# Nanobody substitutions against an N-acetyltransferase

The target is an N-acetyltransferase from Intestinibaculum porci.

Target sequence: MSPMELLRINKHNQDYAFFNALNQEAFPDEERWDLHHALHYPIPADVMGIYDAGKPVGLYMALSNEKAVYVCYLAIHKDLRGHGYGSKALKCICEHYQGKQICLDLEKQDPKADNAHQRKIRKEFYLHNGFYETHYSMNFWDLSFELLCFDAHFDADLFRELCVYLTTDEIDPHIIWEG

Starting nanobody, numbered sequentially: QVQLQESGGGLVQAGGSLRLSCAASGGTFSKYNVAWFRQAPGKAREFAAGIDKTGGYTDYEDSVKGRFTISRDNAKNTMYLQMNSLKPEDTAVYYCAASSEPFIAFRGLEKRAKYWGKGTQVTVSS

Co-folded model of the target and the binder:
Amino acid sequence: MSPMELLRINKHNQDYAFFNALNQEAFPDEERWDLHHALHYPIPADVMGIYDAGKPVGLYMALSNEKAVYVCYLAIHKDLRGHGYGSKALKCICEHYQGKQICLDLEKQDPKADNAHQRKIRKEFYLHNGFYETHYSMNFWDLSFELLCFDAHFDADLFRELCVYLTTDEIDPHIIWEG
Amino acid sequence: QVQLQESGGGLVQAGGSLRLSCAASGGTFSKYNVAWFRQAPGKAREFAAGIDKTGGYTDYEDSVKGRFTISRDNAKNTMYLQMNSLKPEDTAVYYCAASSEPFIAFRGLEKRAKYWGKGTQVTVSS
Repeated sequence: MSPMELLRINKHNQDYAFFNALNQEAFPDEERWDLHHALHYPIPADVMGIYDAGKPVGLYMALSNEKAVYVCYLAIHKDLRGHGYGSKALKCICEHYQGKQICLDLEKQDPKADNAHQRKIRKEFYLHNGFYETHYSMNFWDLSFELLCFDAHFDADLFRELCVYLTTDEIDPHIIWEG
Repeated sequence: QVQLQESGGGLVQAGGSLRLSCAASGGTFSKYNVAWFRQAPGKAREFAAGIDKTGGYTDYEDSVKGRFTISRDNAKNTMYLQMNSLKPEDTAVYYCAASSEPFIAFRGLEKRAKYWGKGTQVTVSS
């Protein structure tokens, strides 16, 4: 069993300030789901603190149902990055959702992007931790992201069921086969 | 789809109060998270206050917290900004913005919101 623990975040958690600061540091305003809003918003989200030996080290947010999970946000505290905490956390998350299809998305590789090196490192991190390319993109607004799946055979319809929670009159997040 | 129109701006002396309104038409206002942004002369447009579609979550820029109160009345399709204890540095054009996006930080609406009002001028004299 992983020595790490996953605990639901609520407003009364003694580490709430840690998780709130981490969320604001790790995600730019245009991509961030504010912690307070996520805890208040009525969609089926797991808003989770990641602990190592009783100390908060990270957080994640995921949409899930009985069969599938979409990990929308995952962050490790900046002072702990590059020290193996990400791999340990990801292993713990995948064990927590054992039996479900586990997916996440990331920025597509673009050698011309200012953050091209970071995009490469981020993708290599997931590939080394049991994720693989589905060859689908996740389209959200006018942006397109690469979709990765953990371990088991990817079933696109299971992921589409989770996309329903993200769909509004204004936006229609969906996946497209890329070949 | 939704059209936004600000009103209630004007000239007010420092220490005074003003109430801005953002009226929505052409859509179902209760589906939108909404926010106020302001732009002072020569400065970038910045977040002032936001309120989610339910009214249960609000957020404020630090410089206005405690002085400004955001609210909404979904039956009237209107969002409000009550501005008290106004200072000359509150002088700006105030814009309302709206989005139905599920993942939202109100500050991020500056880049992602599709629906904006034309703005209303607030001038605070010393």

All structures, and all verdicts on whether binding rises, falls or holds, are computed rather than measured.

## Arg112Gly

Problem: Would dropping Arg112Gly mean missing a better binder?

Solution: No, predicted binding declines sharply, so the starting design remains the current lead. In CDR3, Arg112 hydrogen-bonds to the backbone of target Glu30 and rests against target Trp141. With glycine, no reliable pose emerges, suggesting that this side chain is an anchor.

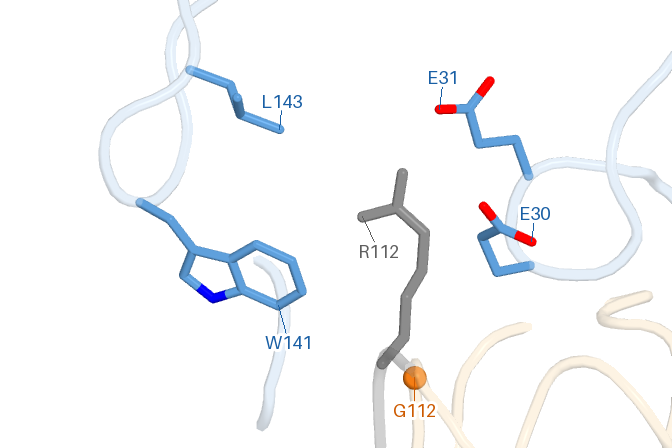
Arg112Gly, with the old side chain gray, the new residue orange and target Glu30, Glu31, Trp141 and Leu143 blue. Dashes in these pictures mark polar contacts in a single prediction; the text goes by what most predictions agree on, which may be fewer bonds.

## Ile104Gln

Problem: Following Ile104Gln, how does predicted binding compare with the current lead?

Solution: It is comparable, and the lead stays. Ile104 in CDR3 only grazes the target. Glutamine gains a backbone hydrogen bond to target His37, while binder Lys31 loses its salt bridge to target Asp169, so the changes may cancel.

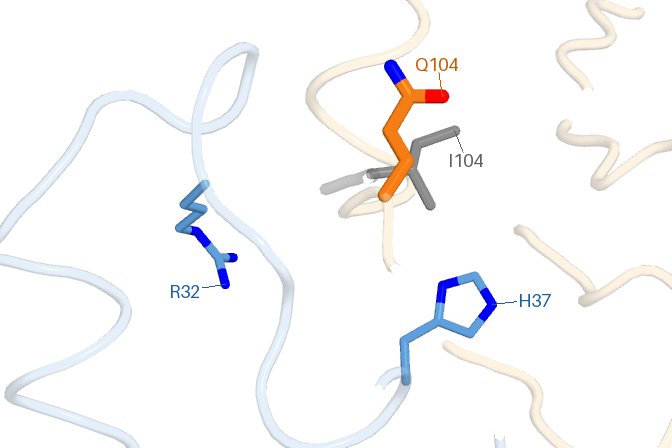
Ile104Gln beside target Arg32 and His37.

## Tyr32Ile

Problem: Should Tyr32Ile be expected to bind worse than the current lead?

Solution: Yes, worse, and it is set aside. Tyr32 in CDR1 hardly reaches target Glu170, yet isoleucine leaves the pose uncertain. So slight a contact does not explain the loss.

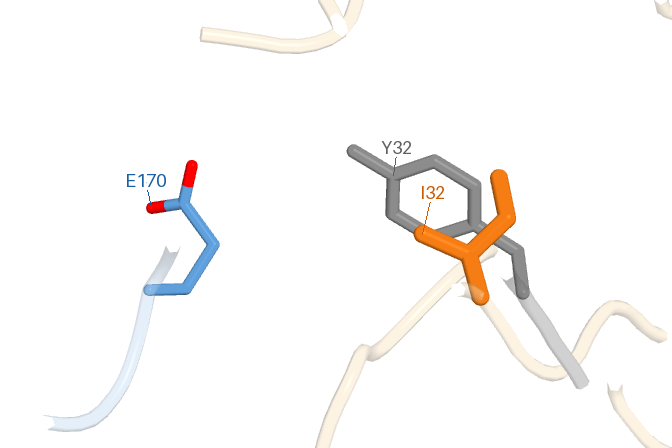
Tyr32Ile near target Glu170.

## Asp52Asn

Problem: Is predicted binding diminished in the Asp52Asn candidate?

Solution: Yes, greatly, so Asp52 stays. This CDR2 residue lies against target His37, and asparagine yields no dependable pose. The two side chains are similar in size, so the negative charge or its hydrogen-bonding pattern probably matters.

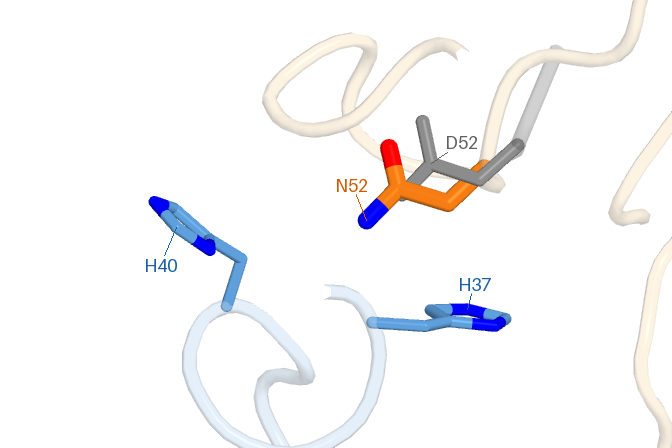
Asp52Asn with target His37 and His40.

## Ser100Ala/Ile104Leu/Gly108Asn

Problem: Is Ser100Ala/Ile104Leu/Gly108Asn predicted to bind more tightly than the current lead?

Solution: No, far less tightly, and it is discarded. In CDR3, Ser100 hydrogen-bonds to target Thr168 and Glu170, whereas Ile104 and Gly108 make only glancing contact. The candidate has no trustworthy pose. Losing the serine hydroxyl is a plausible cause, but no substitution is isolated.

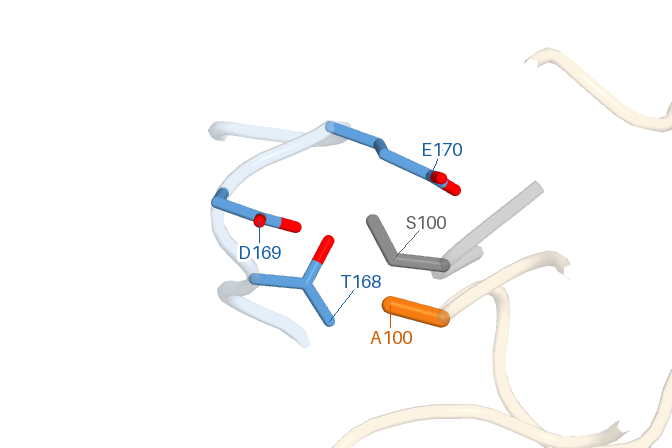
Ser100Ala with target Thr168, Asp169 and Glu170.

## Glu101Phe

Problem: I'm tempted to drop Glu101Phe. Would I miss a better binder?

Solution: Yes, it is predicted to bind better and becomes the current lead. Glu101 in CDR3 hydrogen-bonds to target Trp141 and touches target Ile171. Phenylalanine gives up that bond but nestles among target Trp33, Phe140, Trp141, Leu166 and Ile171. This hydrophobic patch likely suits a nonpolar side chain better than a carboxylate.

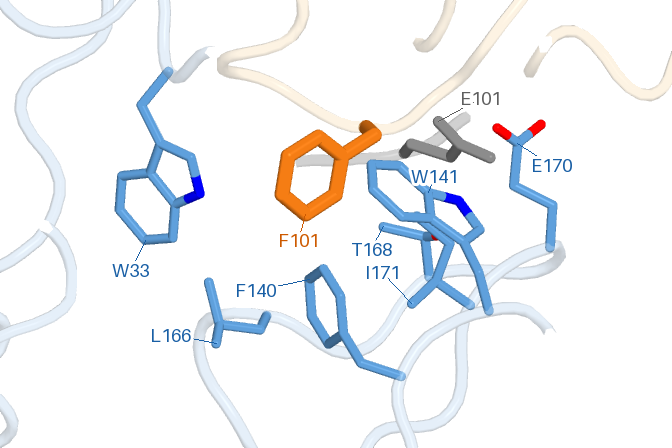
Glu101Phe among target Trp33, Phe140, Trp141, Leu166 and Ile171.

## Asp52Tyr/Ser100Arg/Phe103Tyr

Problem: How does Asp52Tyr/Ser100Arg/Phe103Tyr compare with the current lead in modelled binding?

Solution: It is far worse and is not kept. Tyr52 leans on target His37, which aspartate now only brushes. Arg100 trades serine's hydrogen bonds with target Thr168 and Asp169 for a salt bridge to the latter. Tyr103 in CDR3 keeps most of phenylalanine's neighbors. Elsewhere, binder Tyr32 releases target Asp169, and binder Lys111 loses its salt bridge to target Glu30. These losses may outweigh the gains, but blame cannot be assigned to one substitution.

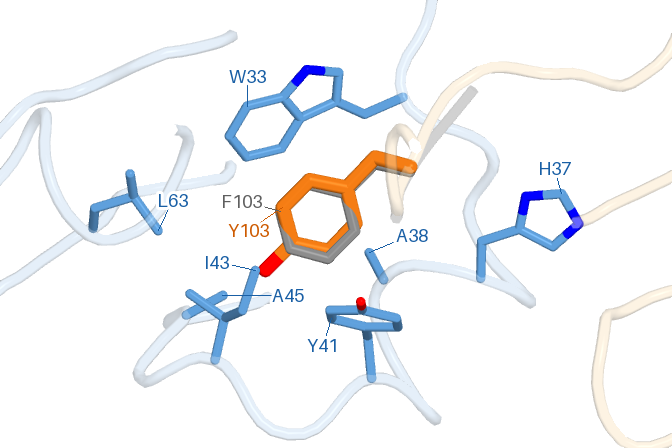
Phe103Tyr with target Trp33, His37, Ala38, Tyr41 and Ile43.

## Tyr57Thr

Problem: Do the predictions put Tyr57Thr below the current lead?

Solution: No, it is about the same, and the lead is unchanged. Tyr57 in CDR2 contacts target His36 and His37, while threonine keeps only His36. The aromatic ring appears dispensable.

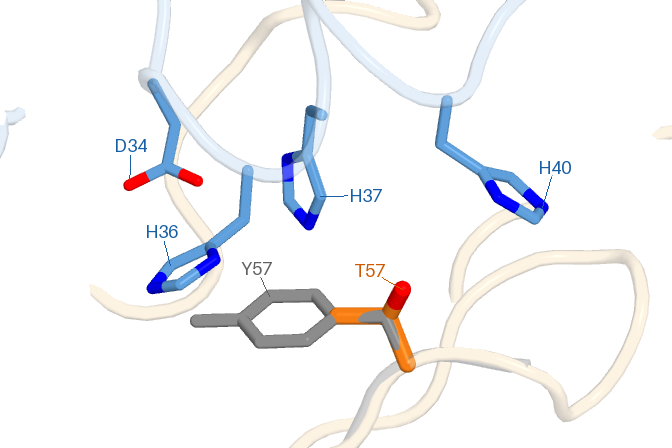
Tyr57Thr beside target His36 and His37.

## Ile104Pro

Problem: Does Ile104Pro diminish computed binding?

Solution: Yes, severely, so Ile104 stays. In the current lead it touches target Trp141 and makes a backbone hydrogen bond to target His37. Proline loses both, and binder Phe103 loses its backbone bond to target Asp34. Since glutamine was tolerated earlier, proline's rigid ring probably distorts the loop.

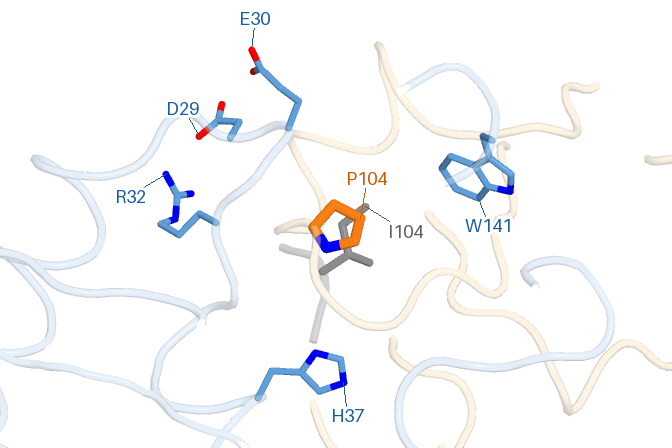
Ile104Pro with target Asp29, Glu30, Arg32, His37 and Trp141.

## Tyr57Pro/Ser99Tyr/Phe106Met

Problem: Should we expect tighter binding from Tyr57Pro/Ser99Tyr/Phe106Met?

Solution: No, much weaker, and it is rejected. Tyr57 and CDR3's Phe106 both contact target His37, and Ser99, also in CDR3, hydrogen-bonds to target Glu170. Replacing them together leaves no credible pose, and their separate effects are unknown.

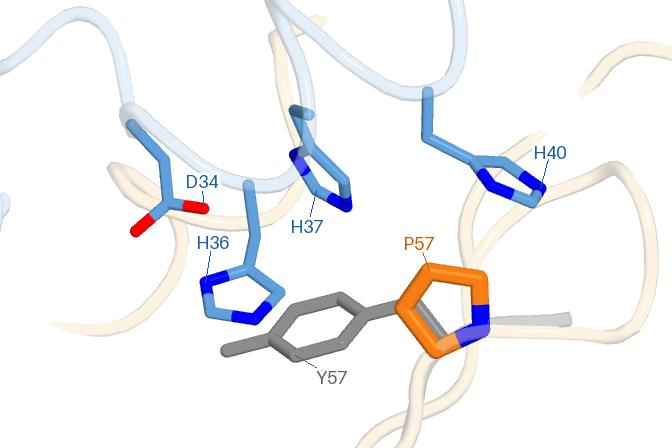
Tyr57Pro, laid onto the earlier design's pose, near target His36 and His37.

## Arg112Phe

Problem: If I drop Arg112Phe, do I lose a better binder?

Solution: No, predicted binding declines, so drop it. Phenylalanine still contacts target Trp141 and Leu143, but cannot make arginine's salt bridge to target Asp142 or its hydrogen bond to the target Glu30 backbone. Binder Phe101 also loses some packing. Together with the glycine result, this suggests that both bulk and polar bonding count here.

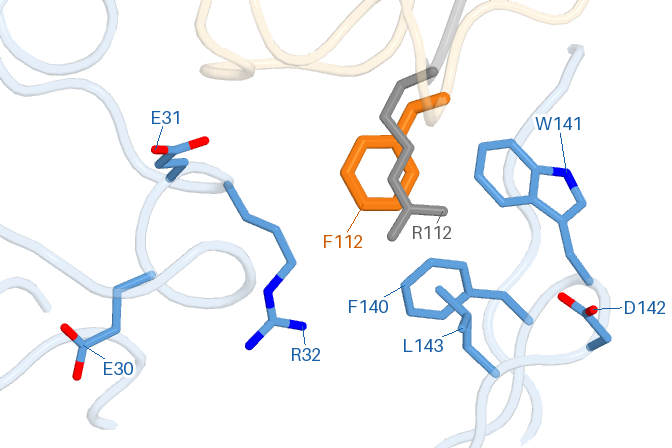
Arg112Phe with target Glu30, Arg32, Trp141, Asp142 and Leu143.

## Ser99Arg/Ser100Lys/Gly108Lys

Problem: Following Ser99Arg/Ser100Lys/Gly108Lys, how does predicted binding compare?

Solution: It is far worse, and the current lead stands. The serines hydrogen-bond along target Thr168, Asp169 and Glu170, while Gly108 skims target Asp29 and Glu30. Positive charges might seem suited to these acidic loops, yet no convincing pose results. The long side chains may not fit, though the three are not tested separately.

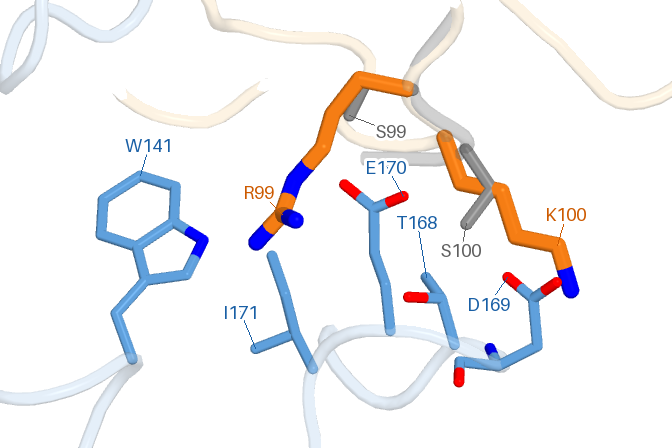
Ser100Lys and Ser99Arg, laid onto the earlier design's pose, near target Thr168, Asp169 and Glu170.

## Thr54Trp/Ala98Pro/Ala105Val

Problem: Should Thr54Trp/Ala98Pro/Ala105Val be expected to bind worse than the current lead?

Solution: Yes, far worse, and it goes no further. Thr54 in CDR2 has no consistent target contact. In CDR3, Ala98 grazes target Glu170 and Ala105 sits against target Asp29. The pose becomes unreliable, perhaps through crowding or a stiffened loop, but the contacts identify no culprit.

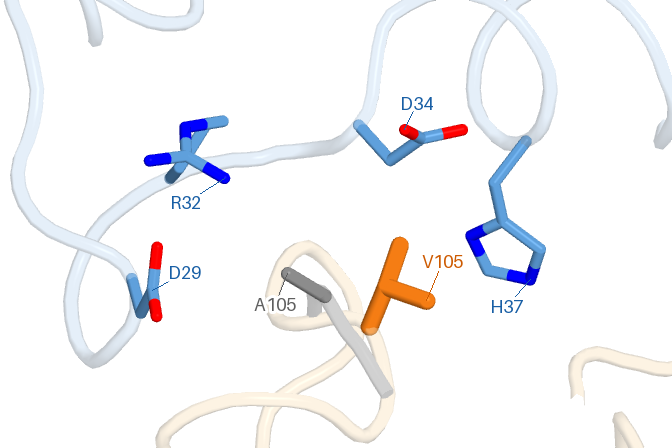
Ala105Val with target Asp29, Arg32, Asp34 and His37.

## Phe103Met

Problem: Is modelled binding diminished by Phe103Met?

Solution: No, it is enhanced, and this becomes the current lead. Methionine retains phenylalanine's packing against target Trp33, Ala38, Tyr41 and Ile43 and its backbone bond to target Asp34, but no longer touches target His37. A flexible chain may fit more comfortably, although the contacts show no clear gain.

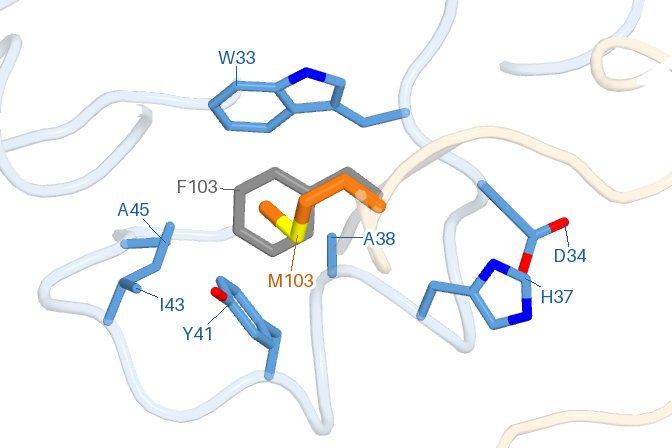
Phe103Met among target Trp33, Asp34, His37, Ala38, Tyr41 and Ile43.

## Met103Arg

Problem: Is Met103Arg predicted to bind more tightly than the current lead?

Solution: No, less tightly, so Met103 stays. Arginine keeps target Trp33 but moves from Ala38, Tyr41 and Ile43 toward Cys72, Tyr73 and Leu166, and the backbone bond to target Asp34 disappears. In this setting, its charge seems to enter the pocket without a hydrogen-bonding partner.

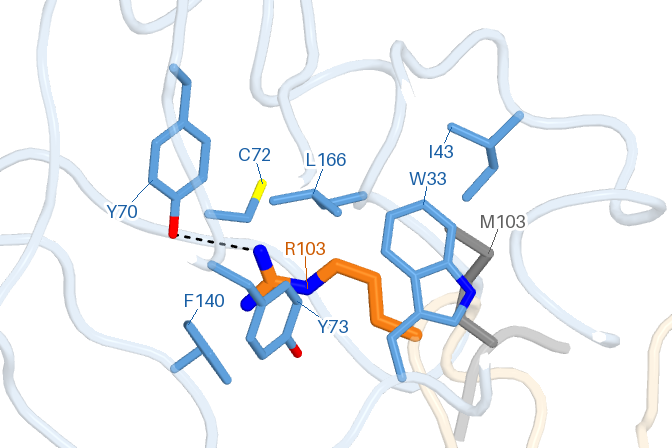
Met103Arg with target Trp33, Ile43, Cys72, Tyr73 and Leu166.

## Ala105Ser

Problem: Would leaving out Ala105Ser mean missing a better binder?

Solution: No, predicted binding falls steeply, and it is left out. Alanine rests on target Arg32, whereas serine hydrogen-bonds to the backbone of target Asp29 and pairs its own backbone with that of Arg32. These apparent gains do not explain the decline.

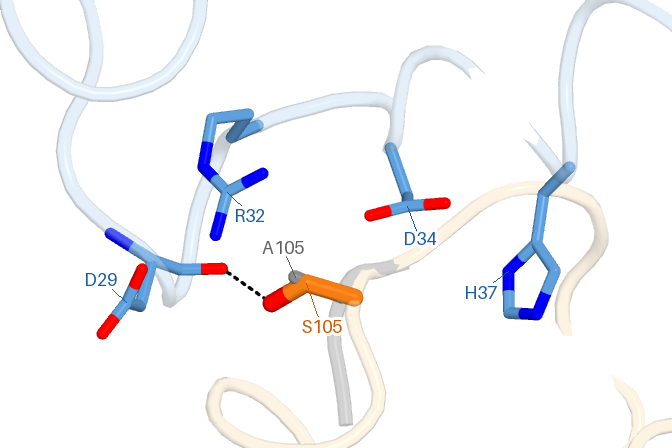
Ala105Ser beside target Asp29, Arg32 and Asp34.

## Ser99Ile

Problem: After Ser99Ile, how does computed binding compare with the current lead?

Solution: It is far worse, so Ser99 stays. Isoleucine cannot supply serine's hydrogen bond to target Glu170, and no dependable pose is found. Like the combinations carrying tyrosine or arginine here, this points to a need for a small polar residue.

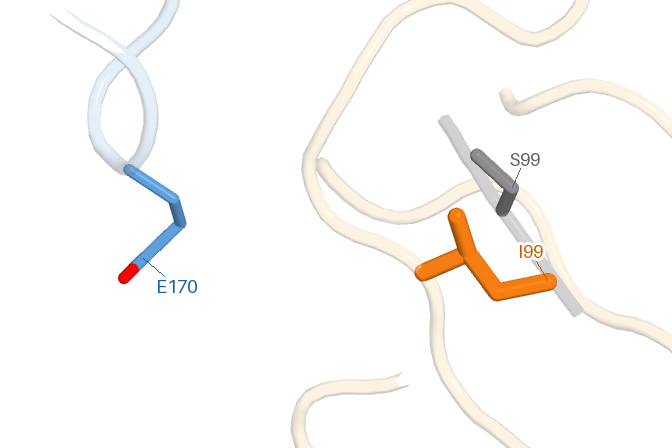
Ser99Ile near target Glu170.

## Phe101Ala/Met103Arg/Ala105Ser

Problem: Should Phe101Ala/Met103Arg/Ala105Ser be expected to bind worse than the current lead?

Solution: No, it is predicted to bind better and takes the lead. The pose shifts. Ala101 touches target Glu170 and Ile171, giving up phenylalanine's contacts with target Trp33, Phe140 and Trp141. Arg103 now packs against target Trp33 and Phe140 and hydrogen-bonds to target Tyr70 and Tyr73. Ser105 bonds to the backbone of target Asp29 and Arg32, and binder Asn33, Lys53 and Thr54 gain contacts with target His37 or His40.

Met103Arg and Ala105Ser each hurt alone. Removing the ring at 101 may let arginine reach polar partners, but the gain belongs to the combination.

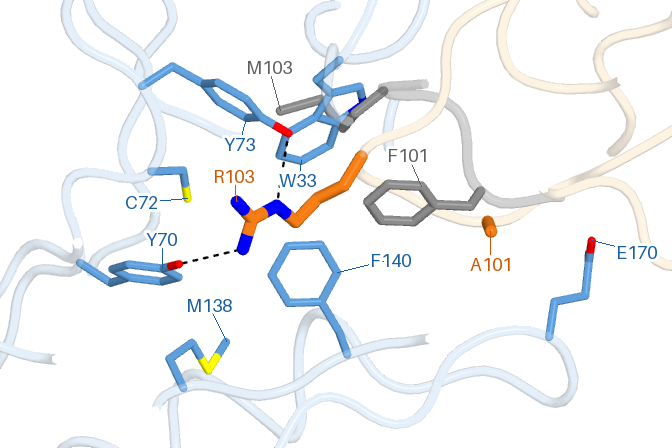
Met103Arg and Phe101Ala, with the old binder laid onto the new pose, among target Trp33, Tyr70, Tyr73, Phe140 and Glu170.

## What the target wants from a binder

The best design carries Glu101Ala/Phe103Arg/Ala105Ser relative to the start. It is predicted to bind far better, with a confidently modelled interface.

Final sequence: QVQLQESGGGLVQAGGSLRLSCAASGGTFSKYNVAWFRQAPGKAREFAAGIDKTGGYTDYEDSVKGRFTISRDNAKNTMYLQMNSLKPEDTAVYYCAASSAPRISFRGLEKRAKYWGKGTQVTVSS

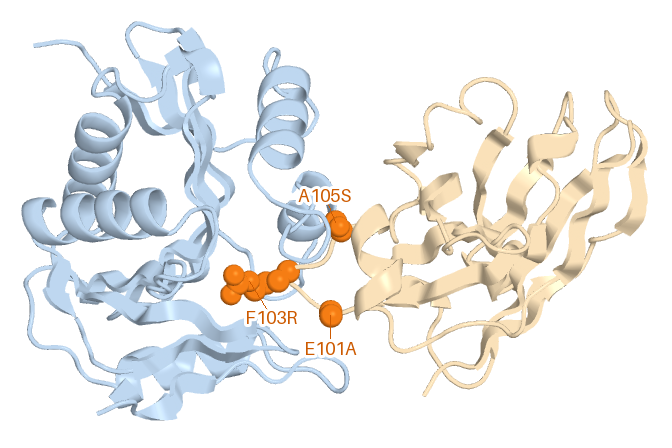
The final complex, with the target pale blue, the binder pale orange and side chains that differ from the start as orange spheres.

CDR3 carries most of the interface. The predictions favor small hydrogen-bonding residues at binder positions 99 and 100 facing target Glu170, though 100 is only varied in combinations. They also favor Arg112, which bridges target Glu30 and Asp142 while packing against Trp141. Outside CDR3, Asp52 and Tyr32 are worth keeping, while position 57 tolerates threonine.

Binder positions 101, 103 and 105 are best chosen together for the aromatic region around target Trp33 and the adjoining loop. Nonpolar Phe101 and Met103 do well with Ala105, but the predictions prefer Ala101 and Ser105 with an Arg103 that reaches target Tyr70 and Tyr73.

The predictions argue against proline at 104, bulky replacements for Ser99, and introducing Arg103 or Ser105 alone. Additional hydrogen bonds or opposite charges do not by themselves ensure better predicted binding.